How can a small helical protein grip a surface where aromatic and aliphatic side chains lie among charged ones? Burying the greasy groups pays, but any charge buried with them needs a partner to replace the water it loses. The target here is an Imm33-like domain-containing protein from Pseudomonadota, and the binder is a 91-residue minibinder.

Target sequence: MNINEIQANICLKFGSDLCEIDPNGKIGIALASLNLSPIYGVRVKPENGTEGWYIWAGERSDEHDFFQPVHAAHIIDLLPEAAPYLALEPGYKFIIDRDGYEDVWRDEEGGVLSNNKDLN

Starting binder: DEEEEEYSEDESDETFIERAEYLIERAESFLQSTSTTTTLTSSQRSSLSRLIRRLRRAVRHFFDKGSKNPTIIRLASIMFKLLVRLIRLLQ

Structure prediction before any mutation:
């Protein structure tokens, strides 16, 4: 099953419209701790050049450089565990690990996040 | 029978700690009381499902808000591990 089919199945499972990422778009990733668990992701409304995803593992930090911009096409190699979730529409969040834990949900307010300013 | 916890961005560390400690005690007590059980009763399954939901919400809140408080970080780690164990018991 290819990644597009996997992403569509995840969207169907969690009641999301399919919002495919642009492989050349940017996402925020905490590169320093990707081997940790669990893995957290949140999608805010995409802006010019960004797909709206912010992904980290382990402890989150408010440090200015905690998230690094990465082209979305690189996620398959950097963090394949997260790739299935990347077509979830803005407002979705996930917590996953490498042993089958999966928690996917959407905020009632539809993608408004208190921390979206931290990436700038 | 208890109302579920309500989480907000402005709640104090002390409030989260008290809730986390309570949920941890409830989870540990449930695991101990069912340690010799081969099949959960309908009442036990209902209680387990509610406890899983409450732990999920606490874990979600921890990651949405973040924290540098070492006590909160430790309690969230404990809650996550218990949550995984409880989910497996529900199968």
């Amino acid at each position: 099953m290819n990644i597009n089919e996997i992403q569509a199945n995840i969207c169907l499972k969690f009641g999301s419209d399919l919002c495919e990422i642009d492989p050349n778009g940017k996402i925020g990733i905490a590169l320093a701790s990707l081997n940790l668990s669990p893995i957290y992701g949140v999608r805010v409304k995409p802006e010019n050049g960004t797909e709206g995803w912010y992904i980290w593992a382990g402890e989150r930090s408010d440090e200015h450089d905690f998230f690094q911009p990465v082209h979305a096409a690189h996620i398959i190699d950097l963090l394949p565990e997260a790739a299935p979730y990347l077509a979830l529409e803005p407002g979705y969040k996930f917590i996953i690990d490498r042993d089958g834990y999966e928690d996917v949900w959407r905020d009632e307010e539809g993608g408004v996040l208190s921390n979206n300013k931290d990436l700038n | 029978d208890e109302e579920e916890e309500e989480y907000s961005e402005d709640e104090s560390d002390e409030t989260f700690i008290e809730r986390a400690e309570y949920l941890i005690e409830r989870a540990e007590s449930f695991l101990q009381s069912t340690s010799t059980t081969t099949t959960l009763t309908s009442s036990q399954r209902s209680s387990l499902s509610r406890l899983i939901r409450r732990l999920r919400r606490a874990v979600r809140h921890f990651f949405d808000k973040g924290s540098k408080n070492p006590t909160i970080i430790r309690l969230a780690s404990i809650m996550f591990k218990l949550l995984v164990r409880l989910i497996r018991l529900l199968q």

All structures and binding effects here are computed predictions, not experimental findings. Each candidate carries mutations in the binder and is compared with the parent, the best design up to that point.

What follows from Gln32Ala with Leu83Ala? Gln32, in helix 1, has no steady target contact, while Leu83, in helix 3, rests against target Tyr101. Predicted binding is greatly reduced, and the model cannot place the binder reliably. Alanine probably covers too little of the ring, though an effect of Gln32Ala on the fold is also possible.

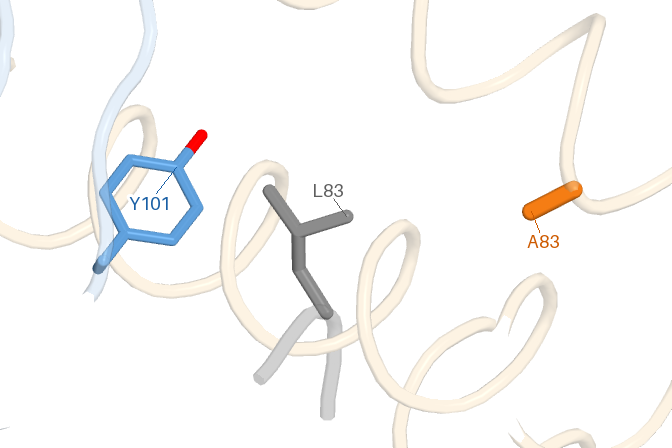
Leu83Ala overlaid on the parent's pose beside target Tyr101, with the old side chain gray, the new one orange and target residues blue. Here and below, any dashes link polar atoms that lie close in one sampled model; the discussion ignores those that don't recur across predictions.

How do Arg56His and Lys65Gly fare? In helix 2, Arg56 hydrogen-bonds to target Tyr101 and forms a salt bridge with Asp103, and Lys65 makes a backbone hydrogen bond with target Arg60. The modelled interaction gets much weaker, with no dependable pose. Histidine, short and mostly neutral, may suit Asp103 poorly, and glycine may loosen the helix.

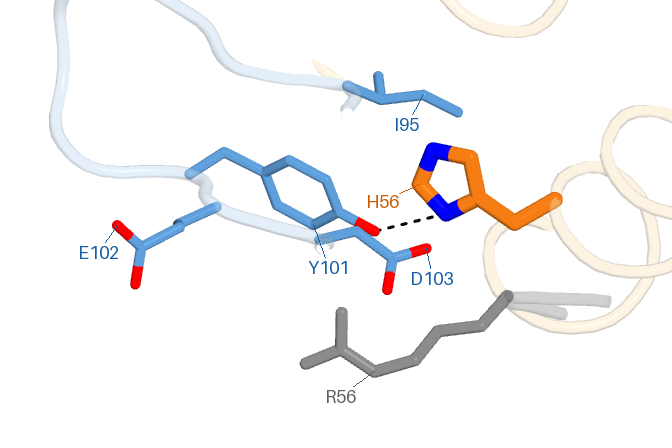
Arg56His near target Tyr101, Glu102 and Asp103.

Suppose Arg56His comes with Asp64Gln instead? Asp64, also in helix 2, forms a salt bridge with target Lys93 and a backbone hydrogen bond with target Arg60, but lies near the like-charged Asp107. This candidate is far less likely to bind, by the model, and its placement is uncertain. Giving up both charge pairs plausibly outweighs any relief of repulsion.

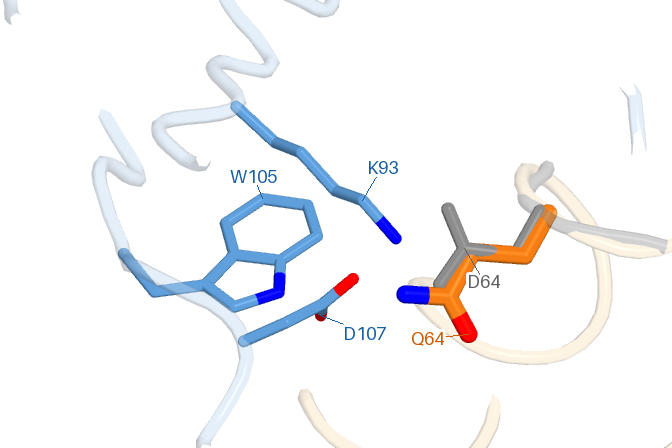
Asp64Gln overlaid on the parent's pose, near target Lys93 and Asp107.

What do Arg60Tyr and Phe63Tyr do to helix 2? Binder Arg60 pairs with target Asp103 and lies against Trp105, while Phe63 nestles among target Pro38, Tyr40 and Ile95. Predicted binding is much weaker, and no trustworthy pose emerges. Tyrosine cannot replace arginine's charge, and at 63 it may push a hydroxyl into greasy surroundings.

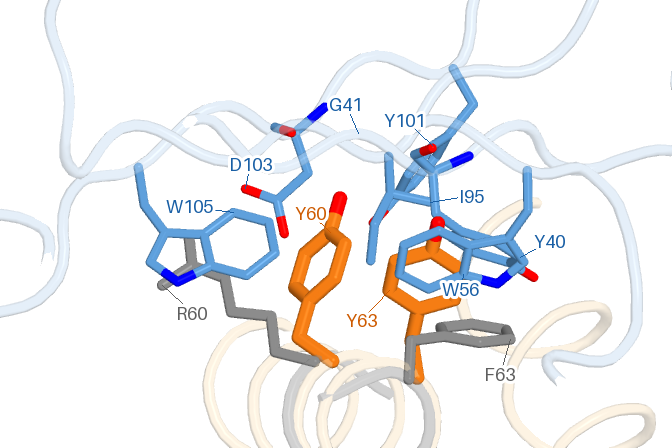
Arg60Tyr and Phe63Tyr overlaid on the parent's pose, near target Tyr40, Ile95, Asp103 and Trp105.

What about Arg56Lys with Phe80Tyr? Arg56 engages target Tyr101 and Asp103, and Phe80, in helix 3, leans on target Pro38 and Tyr101. Predicted binding is improved, and this candidate becomes the parent. Tyr80 keeps the ring's contacts, adds target Ser37 and hydrogen-bonds to Asp97. Lys56 simply rests against Asp103, and binder Lys68 now meets target Asp62. A hydroxyl finding a partner is an attractive explanation, but neither mutation is tested alone.

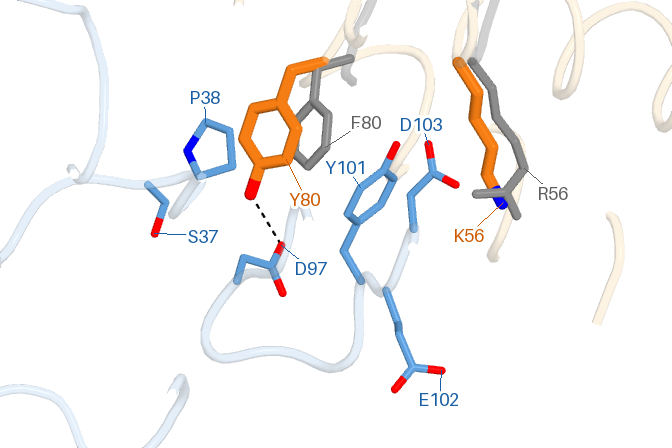
Arg56Lys and Phe80Tyr with target Ser37, Pro38, Asp97, Tyr101 and Asp103.

Where do Arg60Lys and Tyr80Arg lead? Binder Arg60 spans target Asp103 and Trp105, and Tyr80 contacts target Ser37, Pro38, Asp97 and Tyr101. The result is a far poorer predicted binder that the model cannot dock with confidence. Lysine keeps the charge but lacks arginine's flat end, which suits tryptophan, and Arg80 may miss the packing of a ring.

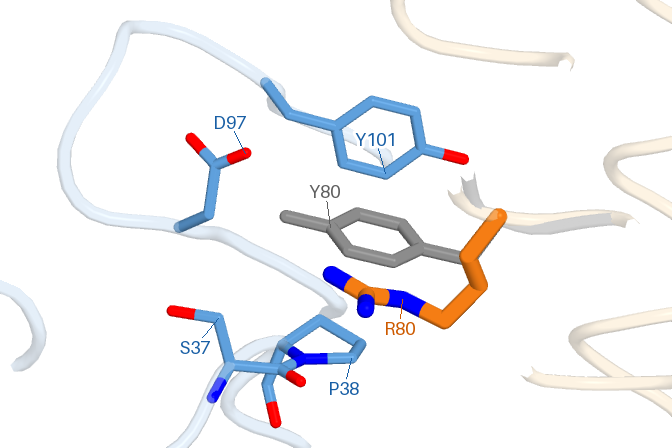
Tyr80Arg overlaid on the parent's pose, near target Pro38, Asp97 and Tyr101.

And Arg60Tyr paired with Leu83Ile? Binder Arg60 holds target Asp103 and Trp105, and Leu83 covers target Tyr101. Predicted binding falls steeply, leaving no reliable pose. The lost salt bridge is again a suspect, and isoleucine, branched close to the backbone, may fit the ring less well.

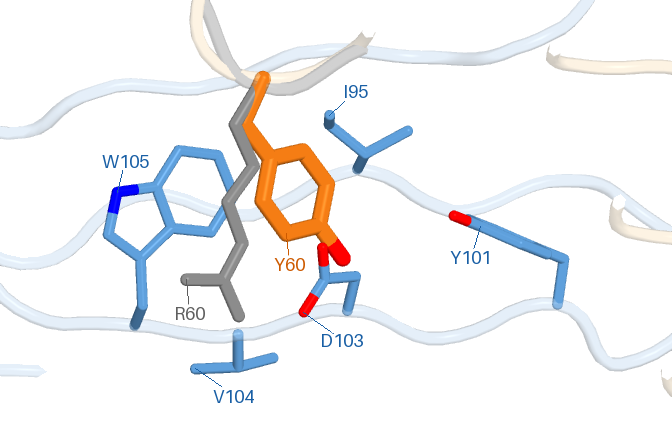
Arg60Tyr overlaid on the parent's pose, near target Asp103 and Trp105.

What happens with Phe63Leu and Tyr80Leu? In this parent, Phe63 touches target Pro38, Tyr40, Trp56 and Ile95, while Tyr80 bridges from Pro38 and Tyr101 to Ser37 and Asp97. The modelled interaction gets far weaker. Leu63 trades target Pro38 for Trp105, and Leu80 retains only Pro38 and Tyr101. Hydrophobicity alone seems insufficient, so ring shape, the hydroxyl or both may matter.

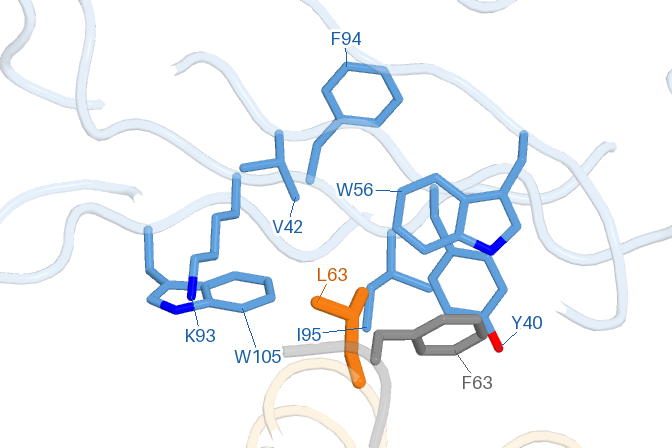
Phe63Leu among target Tyr40, Trp56, Ile95 and Trp105.

How does the binder respond to Asp64Ala and Gly66Asn? Asp64 now hydrogen-bonds to target Tyr40 besides pairing with Lys93, and Gly66, in the following loop, grazes target Arg60. Predicted binding is sharply reduced. Ala64 loses both partners, while Asn66 lies against target Arg60 and hydrogen-bonds to Asp62. Binder Lys68 shifts from Asp62 to the target Arg60 backbone, and binder Ile73 and Tyr80 lose target Glu59 and Ser37, respectively. The new loop contacts apparently cannot repay these losses.

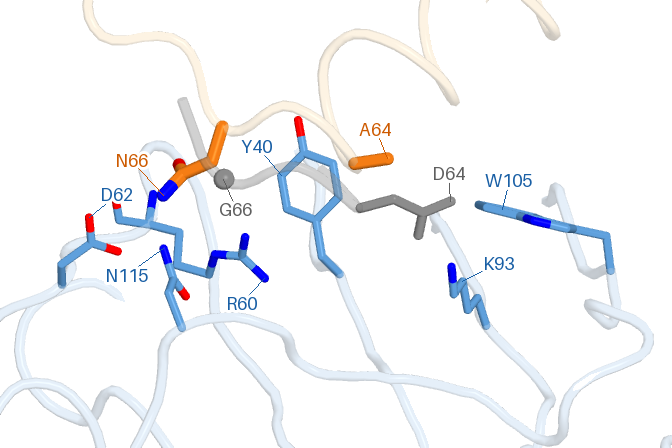
Asp64Ala and Gly66Asn with target Tyr40, Arg60, Asp62 and Lys93.

What comes of Arg60Lys with Tyr80Gln? Binder Arg60 sits on target Asp103 and Trp105, and Tyr80 combines packing with a hydrogen bond to target Asp97. By the model, binding is much less likely, and no pose is convincing. Glutamine can donate a hydrogen bond but offers no ring, although Lys60 could equally be responsible.

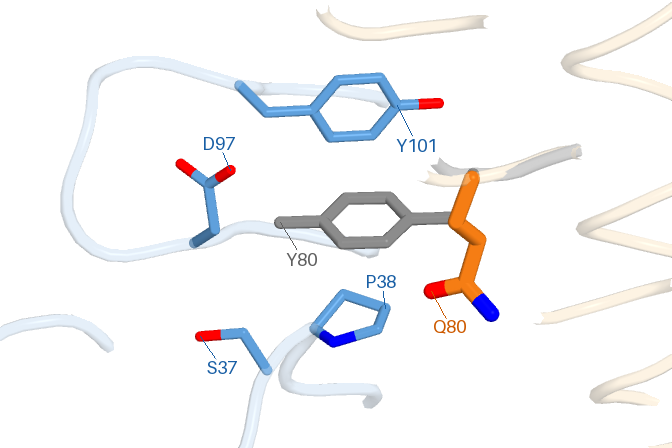
Tyr80Gln overlaid on the parent's pose, near target Pro38, Asp97 and Tyr101.

What if Asp64Ala accompanies Leu83Asn? Asp64 ties down target Tyr40 and Lys93, and Leu83 meets target Tyr101. Predicted binding is far weaker. The binder shifts, leaving Ala64 just brushing target Asp107, though Asn83 still touches Tyr101. Binder Ile73 and Ala76 find new contacts, but Lys56 leaves target Asp103 and Phe63 leaves Tyr40 and Trp56. The aspartate may help hold the binder in register.

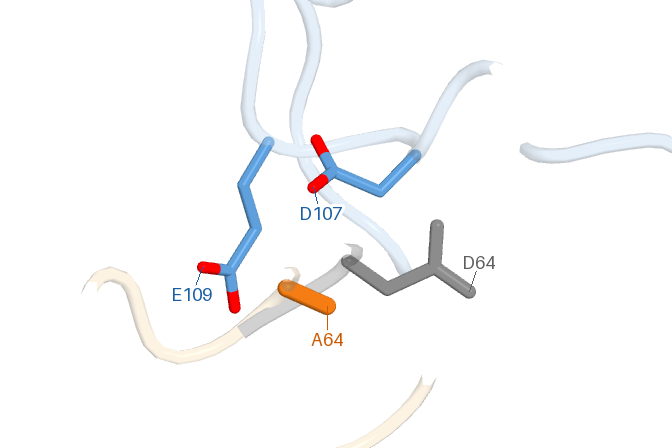
Asp64Ala with the parent overlaid on the new pose, near target Asp107 and Glu109.

How do Lys68Arg and Val84Thr compare with the parent? Lys68, in the loop, touches target Asp62 near the like-charged target Arg60, and Val84, in helix 3, skims target Asp97 and Tyr101. This is a poorer predicted binder. Arg68 gains a salt bridge with Asp62, while Thr84 only brushes Asp97. An exposed charge pair may be worth little, and threonine may weaken the helix.

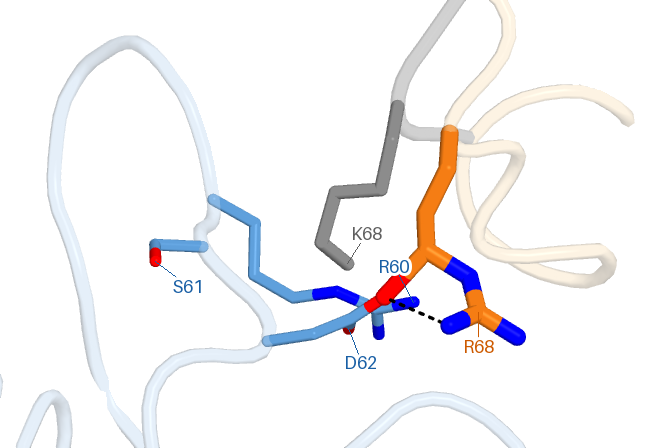
Lys68Arg near target Arg60, Ser61 and Asp62.

What is the effect of Phe63Met and Asp64Tyr? Phe63 occupies the target's hydrophobic patch, and Asp64 engages target Tyr40 and Lys93. The modelled interaction weakens greatly. Met63 gains target Gly41 but loses Pro38, and Tyr64 lies against Lys93 without the salt bridge or the hydrogen bond to Tyr40. Packing probably cannot substitute for these polar bonds.

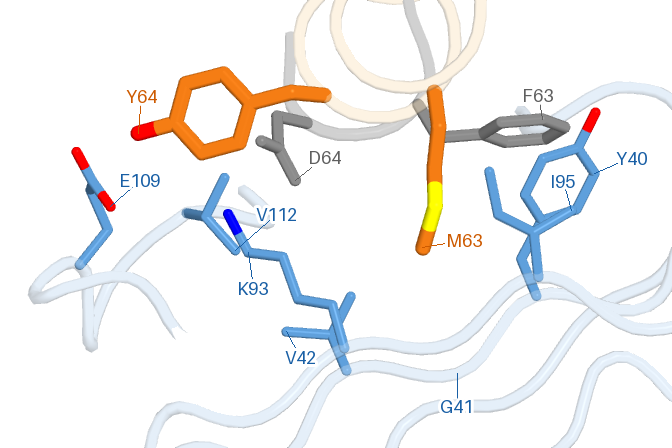
Phe63Met and Asp64Tyr with target Tyr40, Gly41, Lys93 and Ile95.

What do Glu28Arg and Lys56Arg bring? Glu28, in helix 1, makes no lasting target contact, and Lys56 rests on target Asp103. Predicted binding is reduced. Arg56 regains its salt bridge with Asp103 and hydrogen-bonds to the target Glu102 backbone, while Arg28 stays clear of the target. These contacts do not explain the decline, which could stem from the charge reversal at 28.

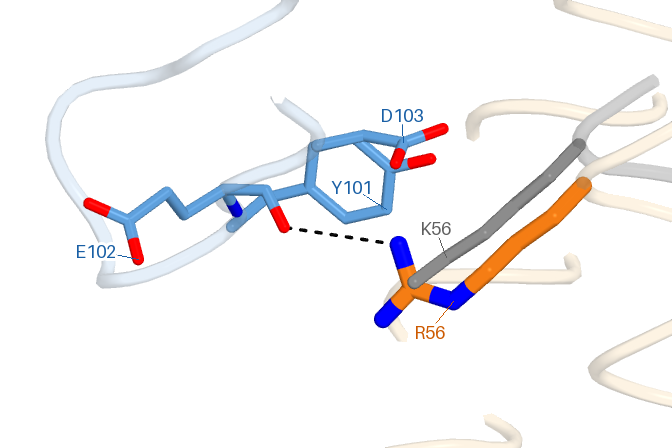
Lys56Arg near target Tyr101, Glu102 and Asp103.

How about Ser67Tyr with Arg88Lys? Ser67, in the loop, has no persistent target contact, and Arg88, in helix 3, just reaches target Asp99. Predicted binding is stronger, so both mutations pass into a new parent. Tyr67 grazes target Glu59 and Lys88 makes no steady contact, while Phe63 loses target Trp56 and Lys68 stops packing against Asp62. The contacts offer no clear reason for the gain.

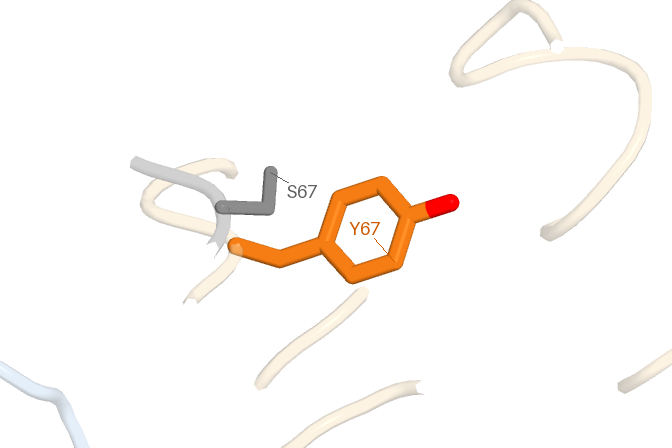
Ser67Tyr, with no target residue close enough to be drawn.

What results from Val59Ile and Gly66Asn? Val59, in helix 2, lightly touches target Ile95, and Gly66 skims target Arg60. Predicted binding is much reduced. Ile59 remains marginal, Asn66 hydrogen-bonds to target Arg60, and the pose moves. Phe63 slides from target Pro38 toward Trp56, Lys93 and Trp105, and Asp64 loses its hydrogen bond to Tyr40. The loop may need glycine's flexibility, though added bulk at 59 could also displace the binder.

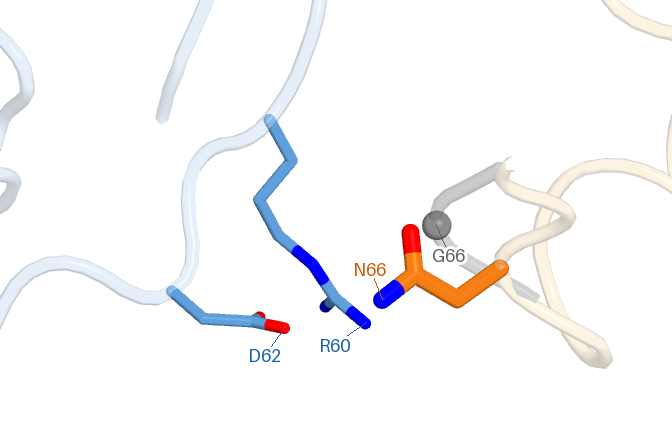
Gly66Asn near target Arg60 and Asp62.

The best design overall carries Arg56Lys, Ser67Tyr, Phe80Tyr and Arg88Lys. It is a far better predicted binder than the starting design, with a confidently modelled interface.

Final binder: DEEEEEYSEDESDETFIERAEYLIERAESFLQSTSTTTTLTSSQRSSLSRLIRRLKRAVRHFFDKGYKNPTIIRLASIMYKLLVRLIKLLQ

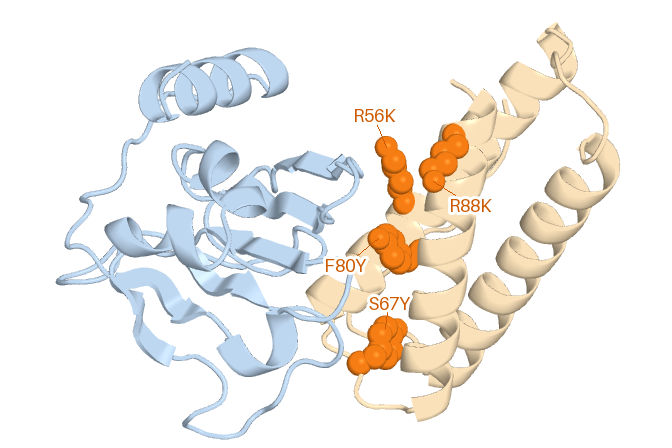
The final complex, with the target pale blue, the binder pale orange and side chains that differ from the start as orange spheres.

For this target, the predictions favor an interface carried by helices 2 and 3, although paired mutations leave each position's share uncertain. Helix 2 does best with Arg60 against target Asp103 and Trp105, Phe63 on Pro38, Tyr40 and Ile95, Asp64 meeting Tyr40 and Lys93, and a long basic residue, preferably lysine, at 56 beside Asp103. Helix 3 does best with Tyr80, whose ring packs while its hydroxyl reaches target Asp97, and with Leu83 and Ile87 covering Tyr101. In the loop, Gly66 is worth keeping, and Lys68 pairs with target Asp62. The predictions argue against removing the rings at 63 and 80, replacing Arg60 even with lysine, neutralizing Asp64, changing Leu83, or adding peripheral polar bonds at the expense of the central fit.